# Side-chain swaps in a minibinder against a bacterial VOC domain-containing protein

The target is a bacterial VOC domain-containing protein.

Target sequence: MINGAHTIVYAADPGAARDFFRDVLGLPYVDAGHDWLIFRSPPAELAVHPADGSGSGRLELYLMCDDLSATMAELTAKGVEFTSEVTDQRWGLLTSLRVPGAGEIGLYEPKHPTAHDIDGPSLP

Starting binder sequence: MKNKPEIITRSELDAFLERRKDSARISLFVDSRGSLWASLRDKDGKFIARVFPAKDGTYNLFRYKNQ

Nothing here is measured in a lab: structures and outcomes alike are computed predictions.

## 1. S39N+F52L+F62L

Bottom line on S39N+F52L+F62L: poorer predicted binding than the starting design, which remains the incumbent. Binder strand residues F52 and F62 lie against a target helix. L52 keeps target S69 and M72 but loses A73, while L62 still meets target T76. Binder N39 and R41 gain packing on target E85, and binder P5 leaves target T76. The smaller leucines may cover the helix less well, though no swap is isolated.

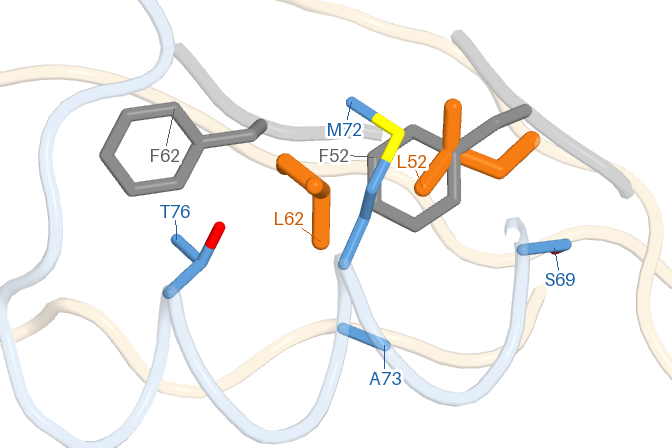
F52L and F62L beside target S69, M72, A73 and T76, with old side chains gray, new ones orange and target residues blue. These views use one predicted model apiece and draw its polar contacts as dashes; the description keeps to bonds found in a majority of the models.

## 2. R41E+R50N

The verdict on R41E+R50N is sharply reduced binding in the prediction. In the incumbent's strands, R41 forms a salt bridge with target E85, and R50 hydrogen-bonds to the backbone of target S84. The variant cannot be placed reliably on the target. Plausibly, the new glutamate repels target E85 and the asparagine is too short to reach that backbone.

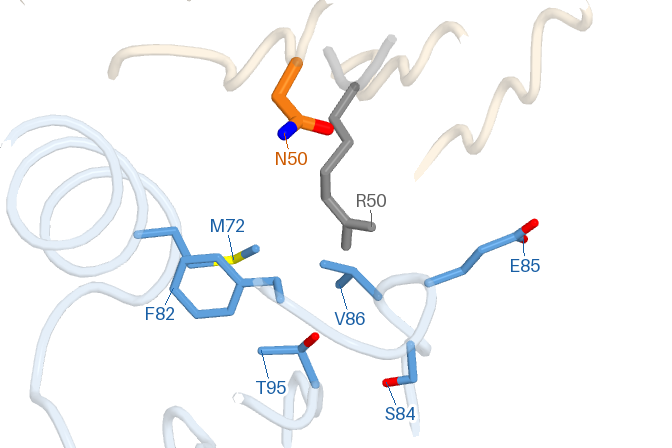
R50N near target F82, S84, E85 and V86.

## 3. N60T+F62R

Introduced into this binder, N60T+F62R is a large setback for predicted binding. Binder N60 only grazes target S69 and A73, while F62, on the same strand, rests on target T76. No dependable bound arrangement emerges afterward. A likely cost is putting a charge where a nonpolar ring covers the helix.

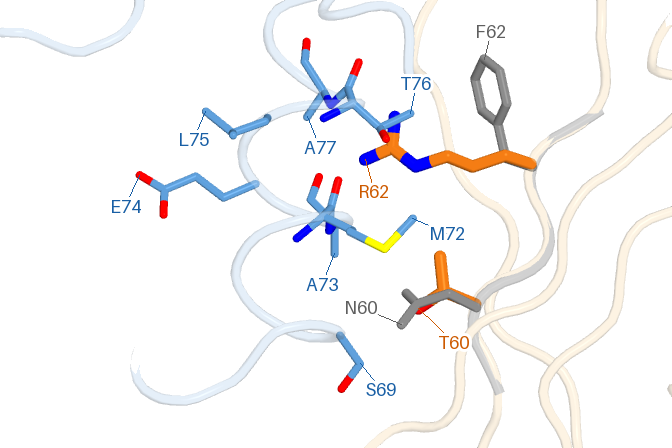
N60T and F62R, overlaid on the incumbent's pose, near target S69, A73, T76 and A77.

## 4. R41H+R50F

When you put R41H+R50F into the binder, predicted affinity for the target falls. H41 touches target E85 without the salt bridge. F50 lies against target F82 and S84 but cannot donate arginine's hydrogen bond to the S84 backbone. Packing seems an inadequate substitute for these polar links.

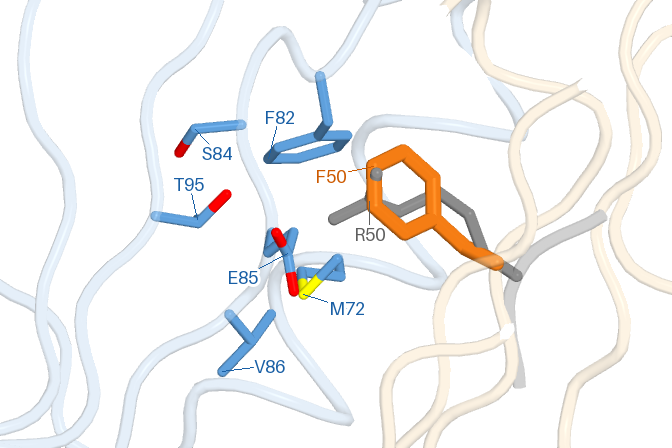
R50F beside target F82, S84 and E85.

## 5. R41H+F52Y

Modelling R41H+F52Y suggests much poorer binding to the target. The swaps alter both the salt bridge to target E85 and the ring against target S69, M72 and A73, and the resulting placement is uncertain. Variant 4 retains a pose with H41, so suspicion falls partly on tyrosine's hydroxyl, which may fit badly against the helix.

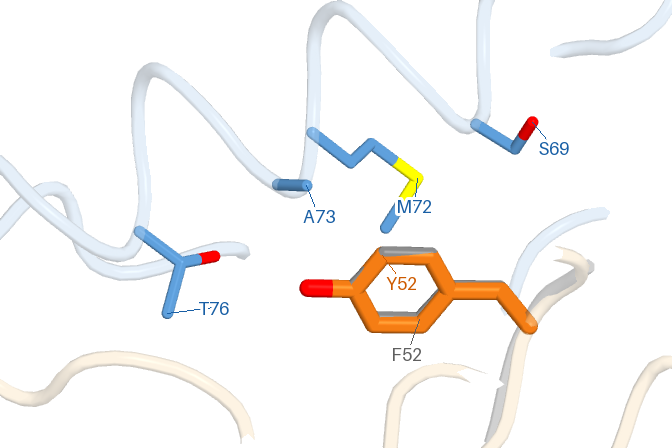
F52Y beside target S69, M72, A73 and T76.

## 6. N3E+P5D+S27N

Bottom line on N3E+P5D+S27N: far poorer predicted binding. In the binder's opening loop, N3 skims target T76, A77 and G79, and P5 leans on target T76. Binder strand residue S27 hydrogen-bonds to target E85. Adding acids and removing a rigid proline could unsettle the loop, but without a trustworthy complex the cause stays open.

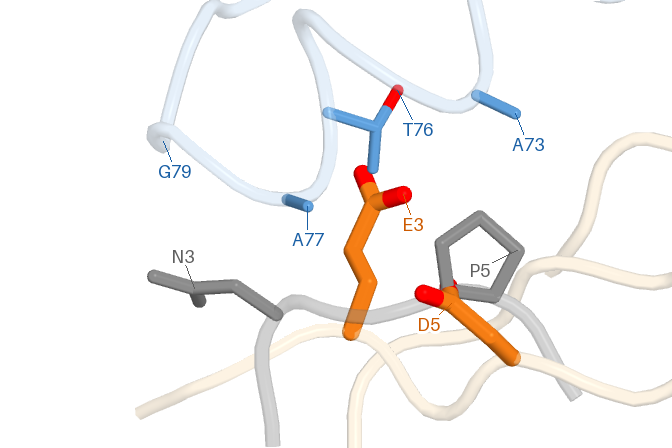
N3E and P5D near target A73, T76, A77 and G79.

## 7. R33F+S39R

The verdict on R33F+S39R is greatly reduced predicted binding. Binder loop residue R33 has only a glancing contact with target E109, as strand residue S39 has with target E85. The variant finds no convincing position. Although arginine might seem to suit a nearby glutamate, it could crowd the space that serine occupies. Losing the charge at binder position 33 may also matter.

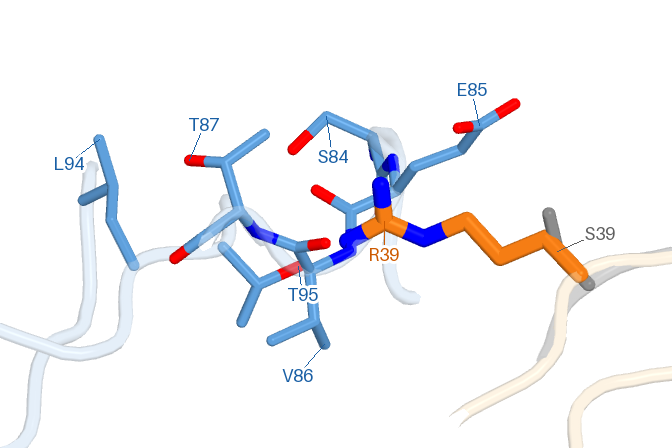
S39R, overlaid on the incumbent's pose, near target S84, E85, V86 and T87.

## 8. N3V+R33M

Introduced into this binder, N3V+R33M is a major setback for modelled binding. Both swaps make binder loop residues nonpolar, N3 near target T76, A77 and G79, and R33 near target E109. The old contacts are faint and the new geometry unreliable, so neither explains the drop. Variant 7 also removes R33, hinting that its charge is useful.

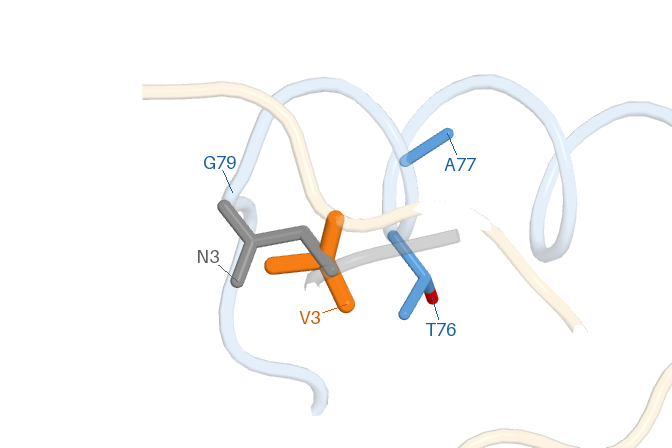
N3V near target T76, A77 and G79.

## 9. K4F+F47I+P53Q

When you put K4F+F47I+P53Q into the binder, computed affinity roughly holds, and the incumbent stays. In the binder's loops, position 4 lets go of target A77, and position 47 of target S84 and E85. Q53 loses proline's packing on target S69 but keeps the backbone hydrogen bond. Binder P5, S27 and F29 also lose their links to target T76, E85 and D88, respectively.

Gains elsewhere may compensate: binder D31 meets target L93, and binder S32 hydrogen-bonds to target D88 and K111.

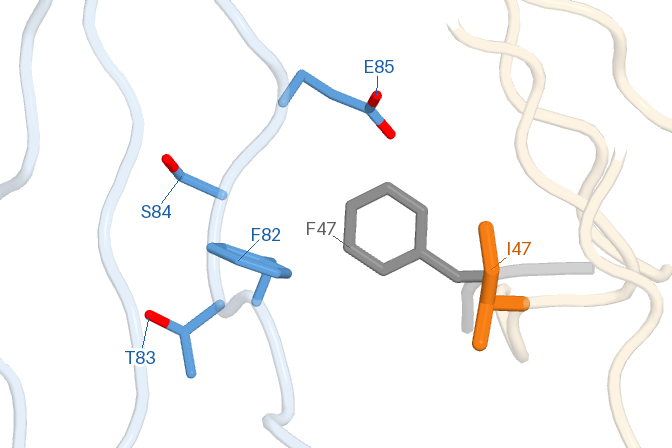
F47I beside target F82, T83, S84 and E85.

## 10. P5S+F29R+P53T

Modelling P5S+F29R+P53T suggests far poorer binding to the target. In the incumbent, P5 touches target T76, P53 sits on target S69, and strand residue F29 covers target V86 and D88. The variant has no credible docking. Arginine may be a poor partner for the nonpolar valine, and losing both prolines may loosen the binder's backbone.

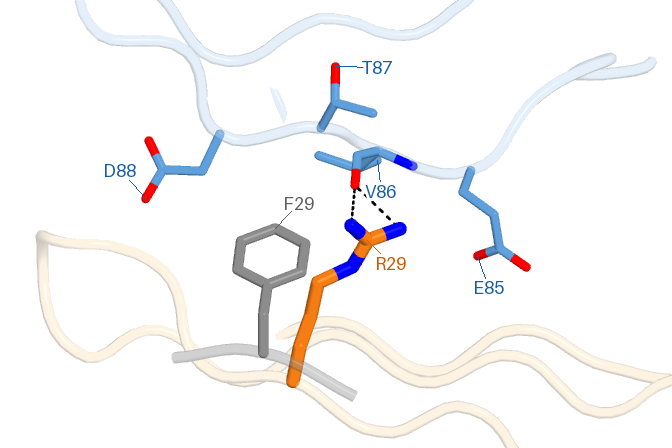
F29R beside target E85, V86, T87 and D88.

## 11. F52L+N60S+Y64R

Bottom line on F52L+N60S+Y64R: much weaker predicted binding. Binder F52 presses on target S69, M72 and A73, whereas N60 only brushes that helix and Y64 brushes target F82. The new contacts cannot be read with confidence. As in variant 1, shrinking F52 may weaken helix packing, though the accompanying swaps could contribute.

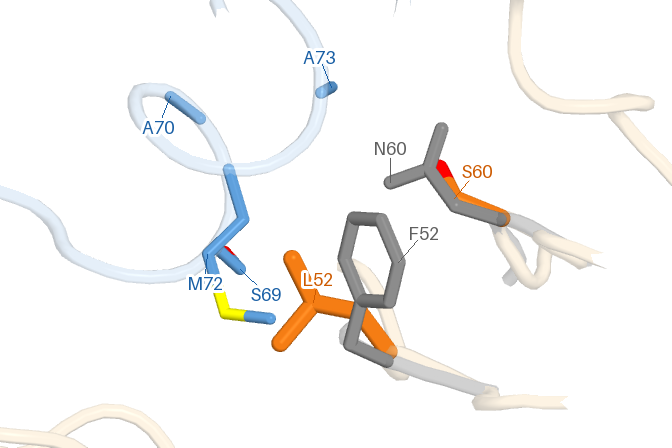
F52L and N60S, overlaid on the incumbent's pose, near target S69, A70, M72 and A73.

## 12. F29Q+D31E+F47R

The verdict on F29Q+D31E+F47R is a steep fall in predicted binding. Binder D31 has no stable partner, but F29 covers target V86 and D88, and F47 covers target S84 and E85. With both rings replaced by polar side chains, the complex is poorly defined. Lost nonpolar packing is a reasonable explanation.

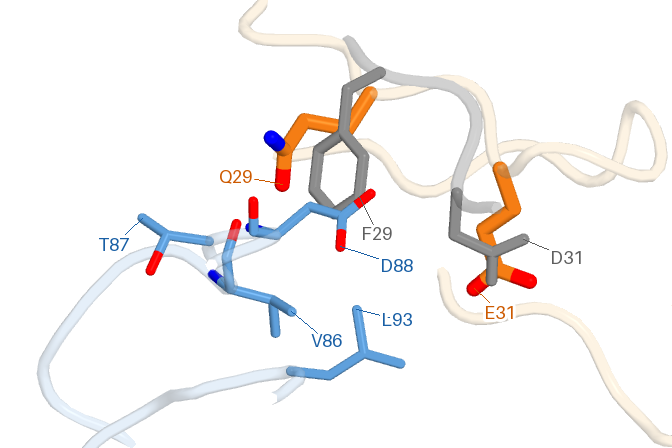
F29Q and D31E, overlaid on the incumbent's pose, near target V86, T87, D88 and L93.

## 13. S32A+R41P+F62R

Introduced into this binder, S32A+R41P+F62R is a severe setback for expected binding. Binder S32 has no persistent contact in the incumbent, while R41 pairs with target E85 and F62 meets target T76. The variant's position is unresolved. Proline removes the charge and may distort its strand, and F62R again puts a charge where a ring meets the helix.

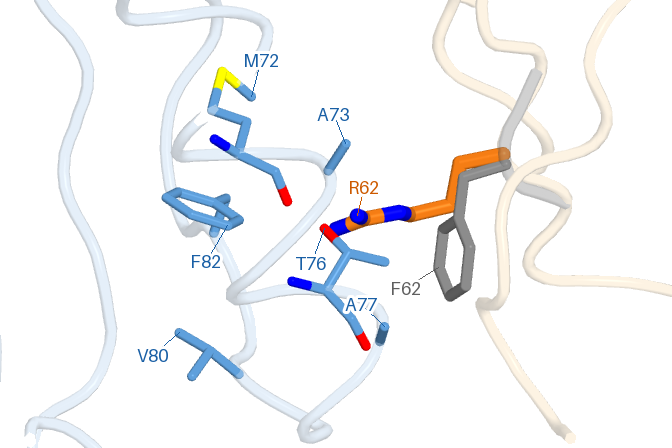
F62R, overlaid on the incumbent's pose, near target A73, T76, A77 and F82.

## 14. F29L+D44N

When you put F29L+D44N into the binder, predicted affinity rises, and this variant becomes the incumbent. L29 stays on target V86 but gives up target D88. Binder S32 gains a backbone hydrogen bond to target D88 and a hydrogen bond to target K111. Meanwhile, binder S27 loses its bond to target E85, and binder W37 leaves target L93.

The smaller, still nonpolar leucine may let the neighbouring loop settle closer. Binder loop position 44 has no lasting target contact before or after, but its contribution cannot be excluded.

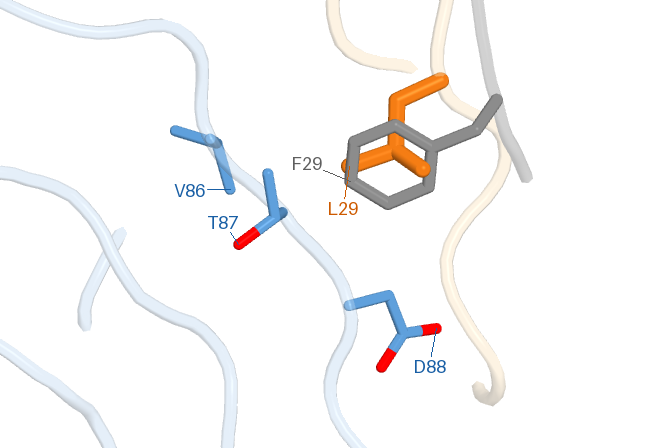
F29L beside target V86, T87 and D88.

## 15. N3L+L28K+A54K

Modelling N3L+L28K+A54K suggests better binding to the target, so these swaps join F29L+D44N in the incumbent. Where binder N3 only skims target T76 and A77, L3 makes a backbone-to-backbone hydrogen bond with A77. Binder R41 also gains packing on target E85.

Neither new strand lysine holds a target contact; previously, L28 has none and A54 just grazes target S69. Leucine may help by repositioning the loop, but the swaps cannot be credited separately.

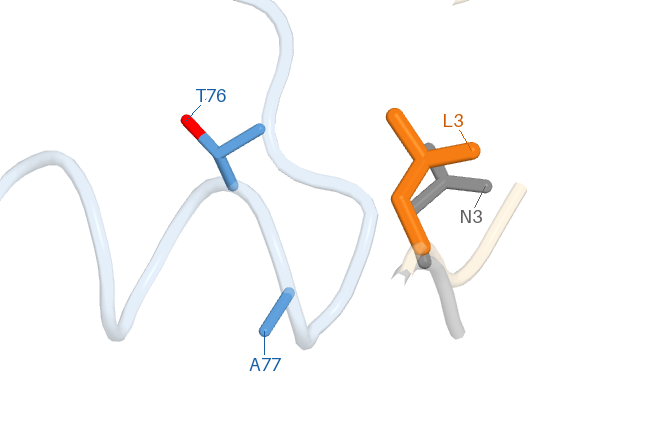
N3L beside target T76 and A77.

## 16. S27Q+F47I+N60Q

Bottom line on S27Q+F47I+N60Q: poorer predicted binding than the new incumbent. Q27 gains packing on target E85, but I47 loses target S84 and E85, and Q60 retains little of asparagine's contact with target A73. Binder K2 and R41 lose packing on target K78 and E85, respectively, and binder R50 loses its bond to target S84. F47I also appears in the neutral variant 9, where new contacts may have offset its cost.

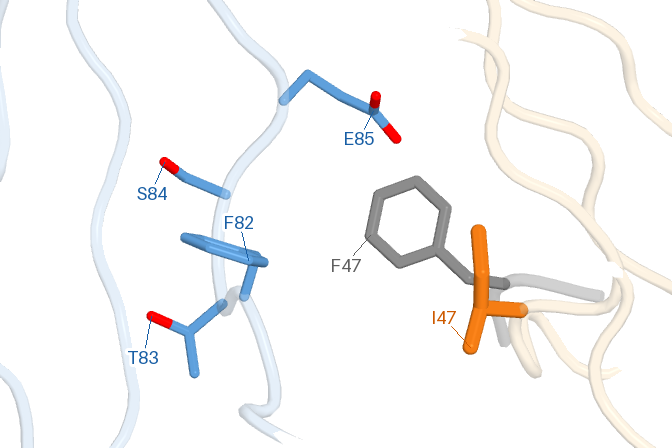
F47I near target F82, T83, S84 and E85.

## 17. K2E+L3V+S27H

The verdict on K2E+L3V+S27H is essentially unchanged predicted binding, so the incumbent stands. E2 gives up lysine's packing on target K78 and merely brushes target A77. V3 preserves the main-chain bond to target A77, which therefore does not require leucine. H27 packs against and hydrogen-bonds to target E85, which serine hardly reaches. The gain and loss may cancel, or both may be minor.

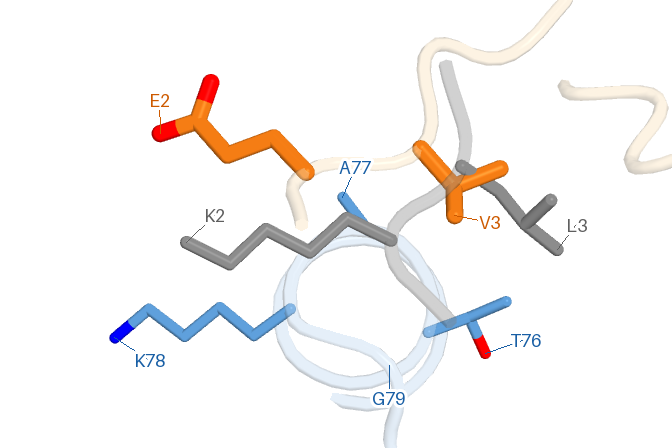
K2E and L3V near target T76, A77, K78 and G79.

## 18. W37Y+F62L+Y64F

Introduced into this binder, W37Y+F62L+Y64F is a large setback for predicted binding. In the incumbent, strand residue W37 spans target L68, S69 and V86, F62 covers target A73, T76 and A77, and Y64 rests on target T76. The variant yields no reliable complex. Every swap shrinks a side chain, which may leave too little surface against the target.

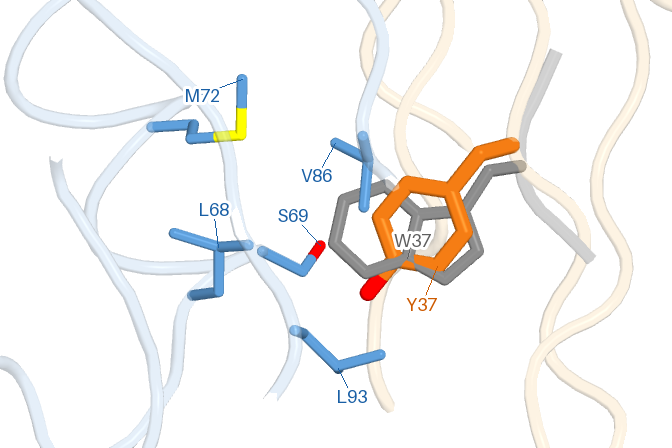
W37Y beside target L68, S69, M72, V86 and L93.

## The resulting design

The best design is variant 15, carrying N3L+L28K+F29L+D44N+A54K. Its predicted binding is far better than the start's, and its interface is modelled with confidence.

Final binder sequence: MKLKPEIITRSELDAFLERRKDSARISKLVDSRGSLWASLRDKNGKFIARVFPKKDGTYNLFRYKNQ

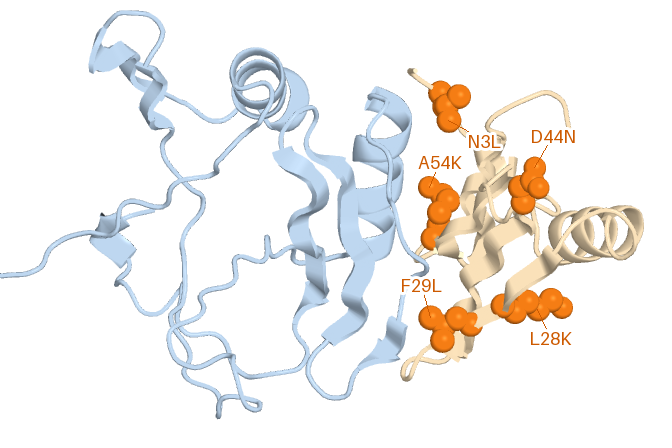
The whole final complex, with the target pale blue, the binder pale orange and side chains that differ from the start as orange spheres.

## What this target wants from a binder

The predictions favor broad nonpolar cover of the target helix, supplied by binder W37, F52 and F62, with P53, N60 and Y64 alongside. Over target V86, they favor a nonpolar residue at binder position 29, leucine in the best design.

Along the target's F82 to E85 loop, they favor binder R41 for the salt bridge, R50 for hydrogen bonds to the target backbone, a small S39 and probably the ring of F47. At the edges of the final model, binder L3 bonds through its backbone to target A77, and binder S32 bonds to target D88 and K111. Binder R33 and K55 form salt bridges with target E109 and D67, respectively.

Because every variant combines swaps, single-position lessons are inferences. The predictions argue against shrinking the helix-facing aromatics or making them more polar, placing polar side chains at binder position 29, and replacing binder R33, R41 or R50.